# Mutational analysis of a nanobody designed against ClpS

The target was the ATP-dependent Clp protease adaptor protein ClpS from Bacteroidota.

Target sequence: MNTPHIHIYAAVKPEEEHDVDVLTDVQQPWSLIVWNDEVNTFDWVIETLVDVCGHSEEQAEQCALMIHFKGKYAVKNGDYDTLKPMCDAITERGIGATVETVADK

Starting nanobody, numbered sequentially along the chain: EVQLVESGGGLVQPGGSLRLSCAASGFTFSYSLMSWVRQAPGKGLEWVATITYKGNLIDYVDSVKGRFTISRDNAKKSLYLQMNSLRAEDTAVYYCARAKLSGTGLDYRGQGTLVTVSS

All structures and effects on binding were computed, and none has been tested by experiment.

## 1. Tyr31Phe/Leu101Ile

In the binder's CDR1, Tyr31 lay against target Asp43, Ile46, Glu47 and Glu57, hydrogen bonding to the last. In CDR3, Leu101 sat among target Asn36, Phe42, Val45, Ala64 and Ile67, its backbone bonded to Asn40 and His68. Predicted affinity rose, and both mutations entered the running best.

Phe31 kept the packing without the hydrogen bond, while Ile101 retained leucine's contacts and added target Asp37. Isoleucine may fit this largely hydrophobic pocket better, although neither mutation was tested alone.

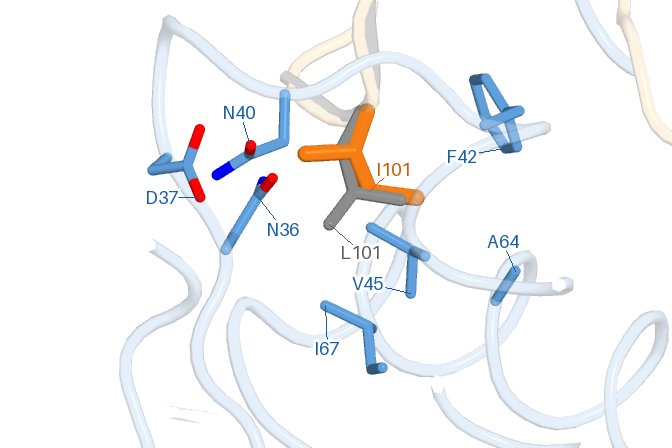
Leu101Ile, with the old side chain gray, the new one orange and target residues, including Phe42, Val45 and Ile67, blue. Dashes in these pictures mark polar contacts in a single prediction; a bond that most other predictions lack is treated as absent in the text.

## 2. Phe31Leu/Lys54Arg/Gly105Ala

Binder Phe31 covered the target patch around Ile46, whereas Lys54 in CDR2 only grazed target Glu58 and Glu61, and Gly105 in CDR3 brushed target Thr3. Predicted affinity fell sharply.

Leu31 kept the same partners and Arg54 formed a salt bridge with target Glu61, but binder Phe27, Trp47 and Tyr53 lost packing against target Asp43, Pro4 and Leu65, respectively. These losses suggested a disturbed fit without identifying the responsible mutation.

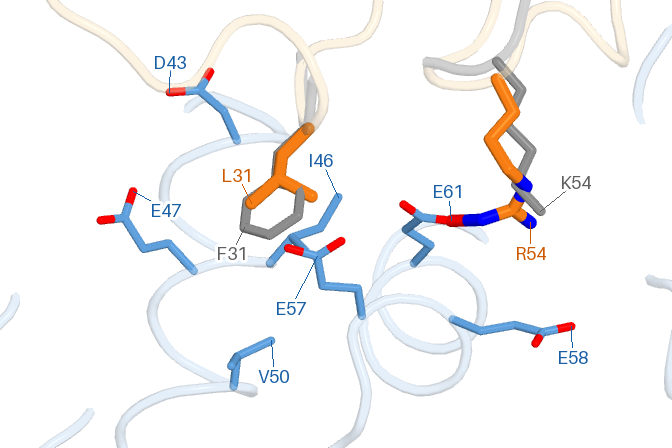
Phe31Leu and Lys54Arg beside target Ile46, Glu57, Glu58 and Glu61.

## 3. Gly105Pro/Asp107Lys

Both CDR3 residues were peripheral, Gly105 near target Thr3 and Asp107 near target Thr41. The mutations brought a large fall in predicted affinity, and the binder could not be placed reliably. Proline may have restricted the loop, or the charge reversal may have unsettled it.

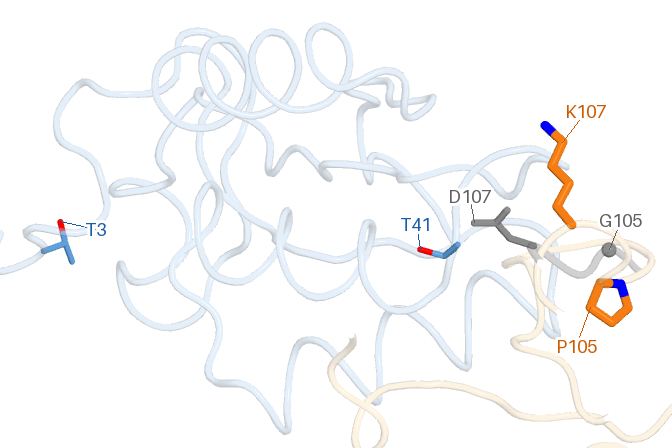
Gly105Pro/Asp107Lys with target Thr3 and Thr41.

## 4. Asp59Gly/Gly103Arg

These binder positions faced the target's N-terminal segment: Asp59 in CDR2 rested on His7, and Gly103 in CDR3 shared a backbone hydrogen bond with Ile6. Predicted affinity fell steeply, leaving no dependable model of the complex. Lost packing at position 59 and a long, charged side chain at 103 were both plausible causes.

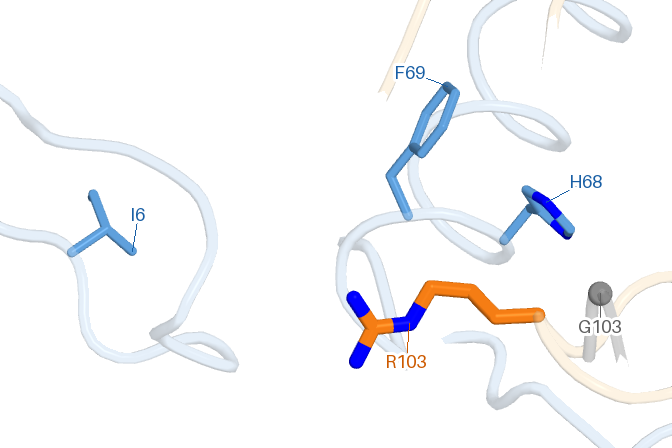
Gly103Arg with target Ile6, His68 and Phe69.

## 5. Phe31Leu/Ala99Arg/Leu106Ile

Binder Phe31 lay on the target helices. In CDR3, Ala99 touched target Phe42 and bonded to its backbone, while Leu106 met target Pro4. This variant fell far below the running best in predicted affinity. Its binding geometry was uncertain, so poor accommodation of arginine beside target Phe42 remained a conjecture.

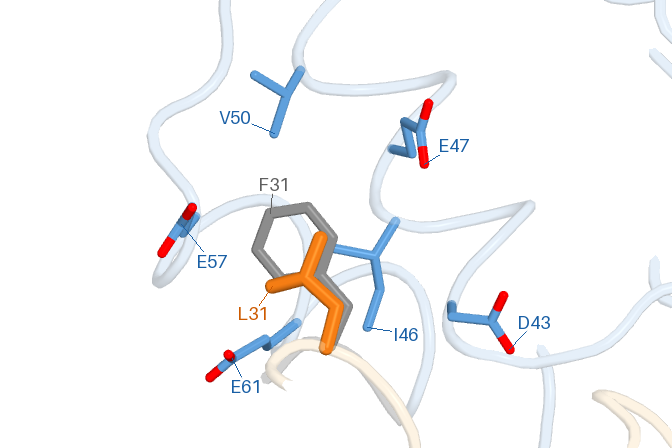
Phe31Leu with target Asp43, Ile46, Glu47 and Glu57.

## 6. Phe27His/Ser102Gln/Leu106Trp

Phe27 in CDR1 contacted target Asp43, and binder Leu106 contacted target Pro4. Ser102 in CDR3 hydrogen bonded to target Glu38 and, through its backbone, to Asn36, Asp37 and His68. A large fall in predicted affinity followed, with no trustworthy pose. The larger side chains may have crowded a closely fitted CDR3.

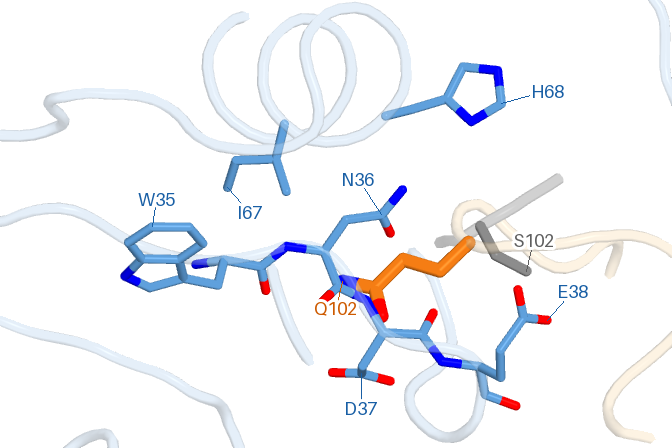
Ser102Gln overlaid on the earlier pose, with target Asn36, Asp37, Glu38 and His68.

## 7. Thr28Arg/Leu57Tyr/Thr104Tyr

Thr28 in CDR1 and Thr104 in CDR3 hydrogen bonded to target Glu47 and Glu38, respectively, while Leu57 in CDR2 lay against target Ile8 and Tyr9. Predicted affinity fell.

Arg28 gained a salt bridge to target Glu57, and both tyrosines found packing along the target's N-terminal segment. However, the threonine hydrogen bonds disappeared, as did that between binder Ser102 and target Glu38. Small hydroxyl groups may suit these carboxylates better than bulky replacements.

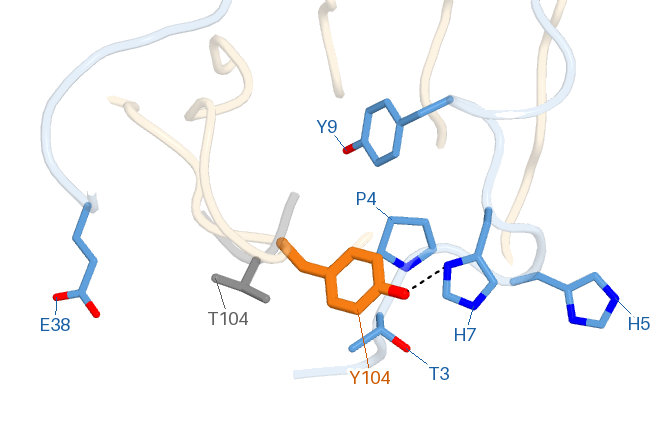
Thr104Tyr with target Thr3, Pro4, Tyr9 and Glu38.

## 8. Phe31Leu/Leu57Val/Gly105Leu

In the running best, Phe31 covered target Ile46 and its neighbors, Leu57 met target Ile8 and Tyr9, and Gly105 scarcely reached target Thr3. Predicted affinity fell markedly.

Leu31 lost target Glu57, and Val57 had no stable partner, although Leu105 engaged target Pro4 and Ile6. Binder Phe27 and Tyr53 lost packing as in round 2. Every replacement of Gly105 had accompanied a large fall, suggesting that the loop needed glycine there.

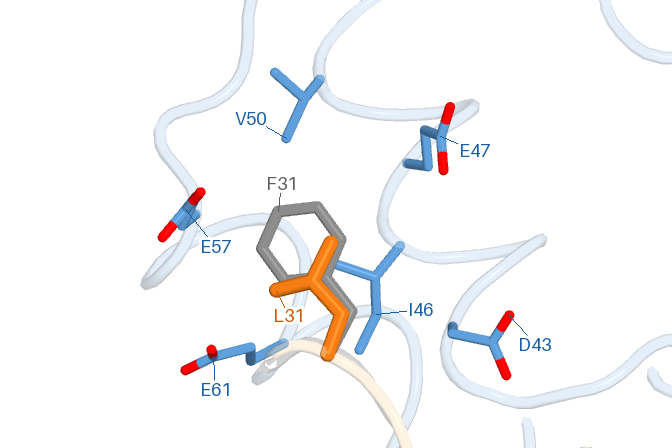
Phe31Leu among target Asp43, Ile46, Glu47 and Glu57.

## 9. Ser32Ala/Ile101Asn

Ser32 in CDR1 touched target Asp43, and binder Ile101 occupied the pocket lined by target Phe42, Val45, Ala64 and Ile67. The result was a steep fall in predicted affinity and no credible placement. Burying a polar amide among hydrophobic groups was probably costly, although Ser32Ala could have contributed.

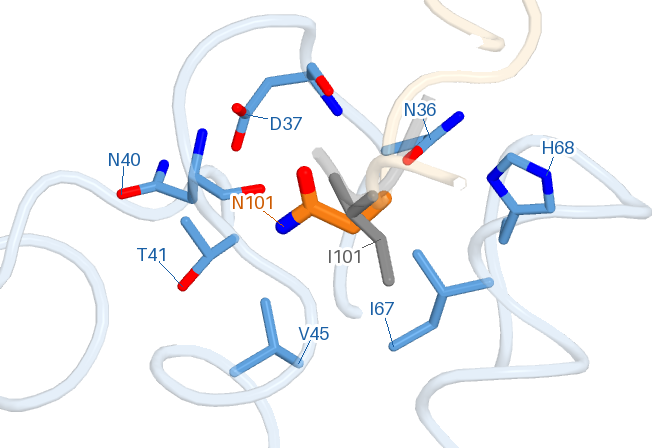
Ile101Asn with target Asn36, Asn40, Val45 and Ile67.

## 10. Thr52Asn/Ala99Glu/Gly103Pro

Thr52 in CDR2 had no persistent partner, while binder Ala99 and Gly103 formed backbone hydrogen bonds with target Phe42 and Ile6, respectively. Predicted affinity rose greatly, making this triple mutant the running best.

The binder shifted on the target. Asn52 hydrogen bonded to target Glu61, Glu99 preserved alanine's contacts, and Pro103 gave up the backbone bond and rested against target His68. Binder Lys100 gained a backbone bond to that histidine and framework Leu45 reached target Met1, while binder Tyr53 left target Phe42, Ile46 and Leu65. Proline may have stiffened CDR3 in a favorable shape, but the contributions could not be separated.

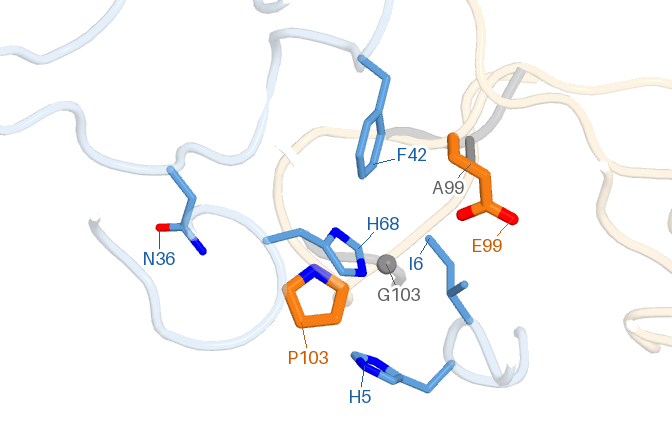
Ala99Glu and Gly103Pro with target Ile6, Phe42 and His68.

## 11. Ser30Arg/Leu57Tyr/Ser102Gly

In the new running best, Ser30 in CDR1 made no lasting contact, Leu57 touched target Val12, and Ser102 lay against target Asn36 while bonding to the Asp37 backbone. Predicted affinity fell.

Arg30 paired with target Glu57, and Tyr57 engaged target His5, Ile8 and Tyr9. Gly102 exchanged serine's contacts for a backbone bond to target His68, from which binder Lys100 and Pro103 disengaged. This CDR3 rearrangement may have outweighed the gains.

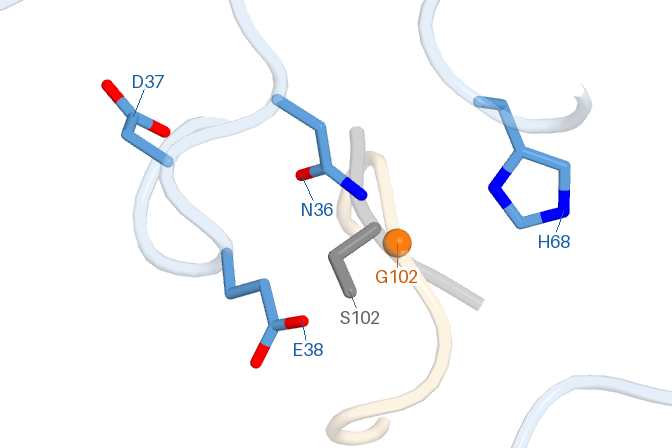
Ser102Gly with target Asn36, Asp37, Glu38 and His68.

## 12. Phe31Leu/Lys54Arg

Binder Phe31 still lay on target Asp43, Ile46, Glu47 and Glu57, while Lys54 lacked a regular partner. Predicted affinity was essentially unchanged, and the running best was retained.

Leu31 covered the same patch, and Arg54 made a salt bridge to target Glu58, perhaps too exposed to add much. Tolerance of this pair pointed toward Gly105Ala as the liability in round 2, although the pose had since changed.

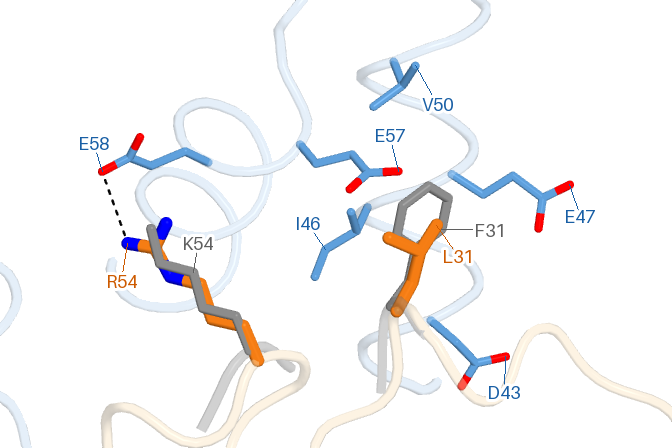
Phe31Leu/Lys54Arg with target Ile46, Glu47, Glu57 and Glu58.

## 13. Leu33Phe/Ile58Trp/Ser102Leu

Leu33 in CDR1 contacted target Phe42, Ile58 in CDR2 skimmed target Ile8, and binder Ser102 adjoined target Asn36 and Asp37. Enlarging all three produced a large fall in predicted affinity. Steric crowding was plausible, but no reliable complex was available to show it.

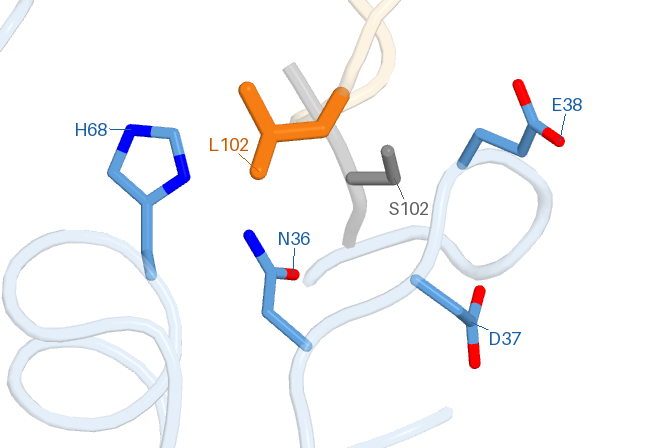
Ser102Leu beside target Asn36, Asp37, Glu38 and His68.

## 14. Ser30Arg/Phe31Leu/Lys54Arg

Of these binder residues, only Phe31 consistently touched the target, around Ile46. Predicted affinity stayed about level, and the mutations were not carried forward.

Leu31 preserved the packing, and Arg30 and Arg54 formed salt bridges with target Glu57 and Glu58, respectively, while framework Trp47 lost target Pro4. The cost of desolvating and ordering the arginines may have offset their attraction to the acidic helix.

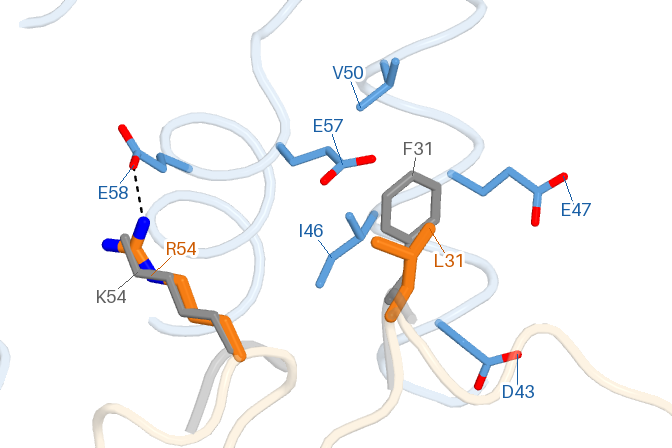
Phe31Leu and Lys54Arg near target Asp43, Ile46, Glu57 and Glu58.

## 15. Thr28Met/Arg98Ser

Binder Thr28 hydrogen bonded to target Glu47, while Arg98 in CDR3 bonded to target Thr41 and formed a salt bridge with Asp43. Predicted affinity fell sharply, and the binder's position became uncertain. Methionine lacks a hydroxyl and serine lacks arginine's charge and reach, so both polar attachments were probably lost.

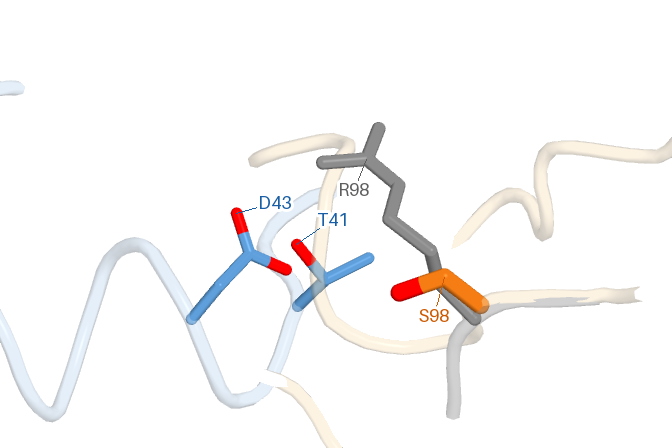
Arg98Ser superimposed on the earlier pose, with target Thr41 and Asp43.

## 16. Ser32His/Ile58Tyr/Ile101Arg

Binder Ser32 abutted target Asp43, Ile58 lay at the edge of target Ile8, and Ile101 filled the hydrophobic pocket. The fall in predicted affinity was large, and no well-defined complex emerged. Arginine was probably too long and too polar for the pocket, consistent with round 9, though both rounds also altered binder Ser32.

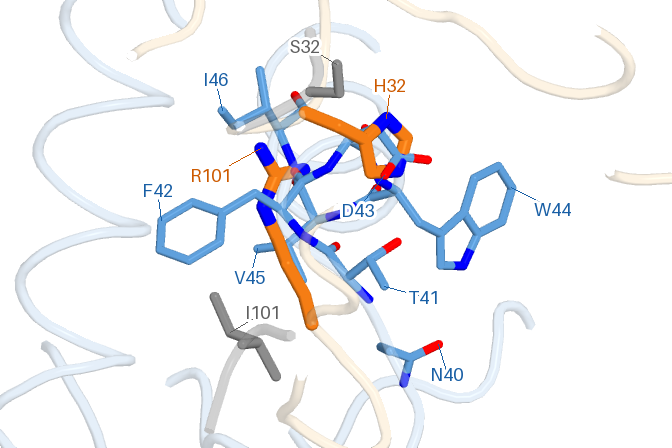
Ile101Arg and Ser32His overlaid on the earlier pose, with target Phe42, Asp43 and Val45.

## 17. Phe31Leu/Lys100Ser/Ile101Thr

Binder Phe31 and Ile101 occupied the helical patch and the pocket, while Lys100 bonded to the backbone of target Glu38 and, through its own backbone, to His68. Predicted affinity fell far below that of the running best, without a convincing pose. Since Phe31Leu had been tolerated in rounds 12 and 14, the likelier causes were the lost lysine side chain and a smaller, more polar residue in the pocket.

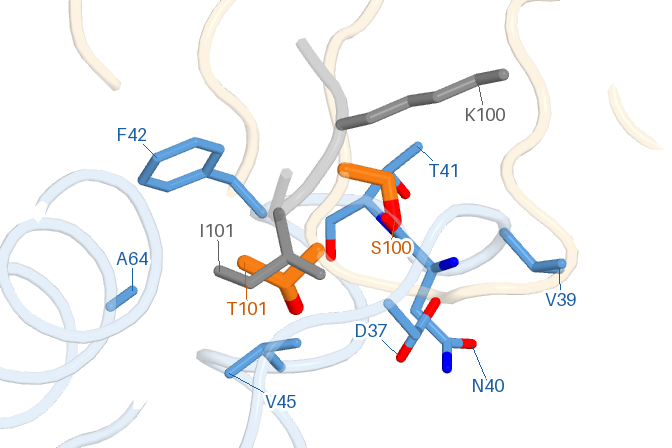
Ile101Thr and Lys100Ser placed on the earlier pose, with target Asp37, Phe42, Val45 and Ala64.

## The best design and the preferences of ClpS

The best design came from round 10 and carried Tyr31Phe/Thr52Asn/Ala99Glu/Leu101Ile/Gly103Pro. Its interface was modeled with confidence, and its predicted affinity was far above that of the starting nanobody.

Final sequence: EVQLVESGGGLVQPGGSLRLSCAASGFTFSFSLMSWVRQAPGKGLEWVATINYKGNLIDYVDSVKGRFTISRDNAKKSLYLQMNSLRAEDTAVYYCAREKISPTGLDYRGQGTLVTVSS

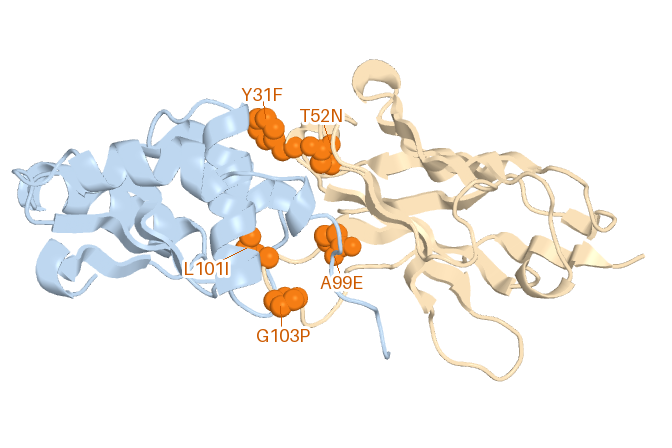
The final complex, with the target pale blue, the binder pale orange and side chains differing from the start as orange spheres.

The predictions favored an interface centered on CDR3, with an aliphatic residue at binder position 101 among target Phe42, Val45, Ala64 and Ile67. Around it, the backbone of binder residues 99 to 102 hydrogen bonded to the target, and Arg98 paired with target Asp43. Short polar side chains suited the target's glutamates, with binder Thr28 at Glu47, Asn52 at Glu61 and Thr104 at Glu38. Binder position 31 accepted either phenylalanine or leucine over target Ile46, while Asn52, Glu99 and Pro103 were favored as a set.

The predictions disfavored variants with polar residues at binder position 101, replacements of Ser102 or Gly105, or the joint loss of Thr28 and Arg98, although each was tested only alongside other mutations. Additional salt bridges to the acidic helix brought no evident gain, suggesting that preserving the fit of CDR3 mattered more than adding peripheral charge.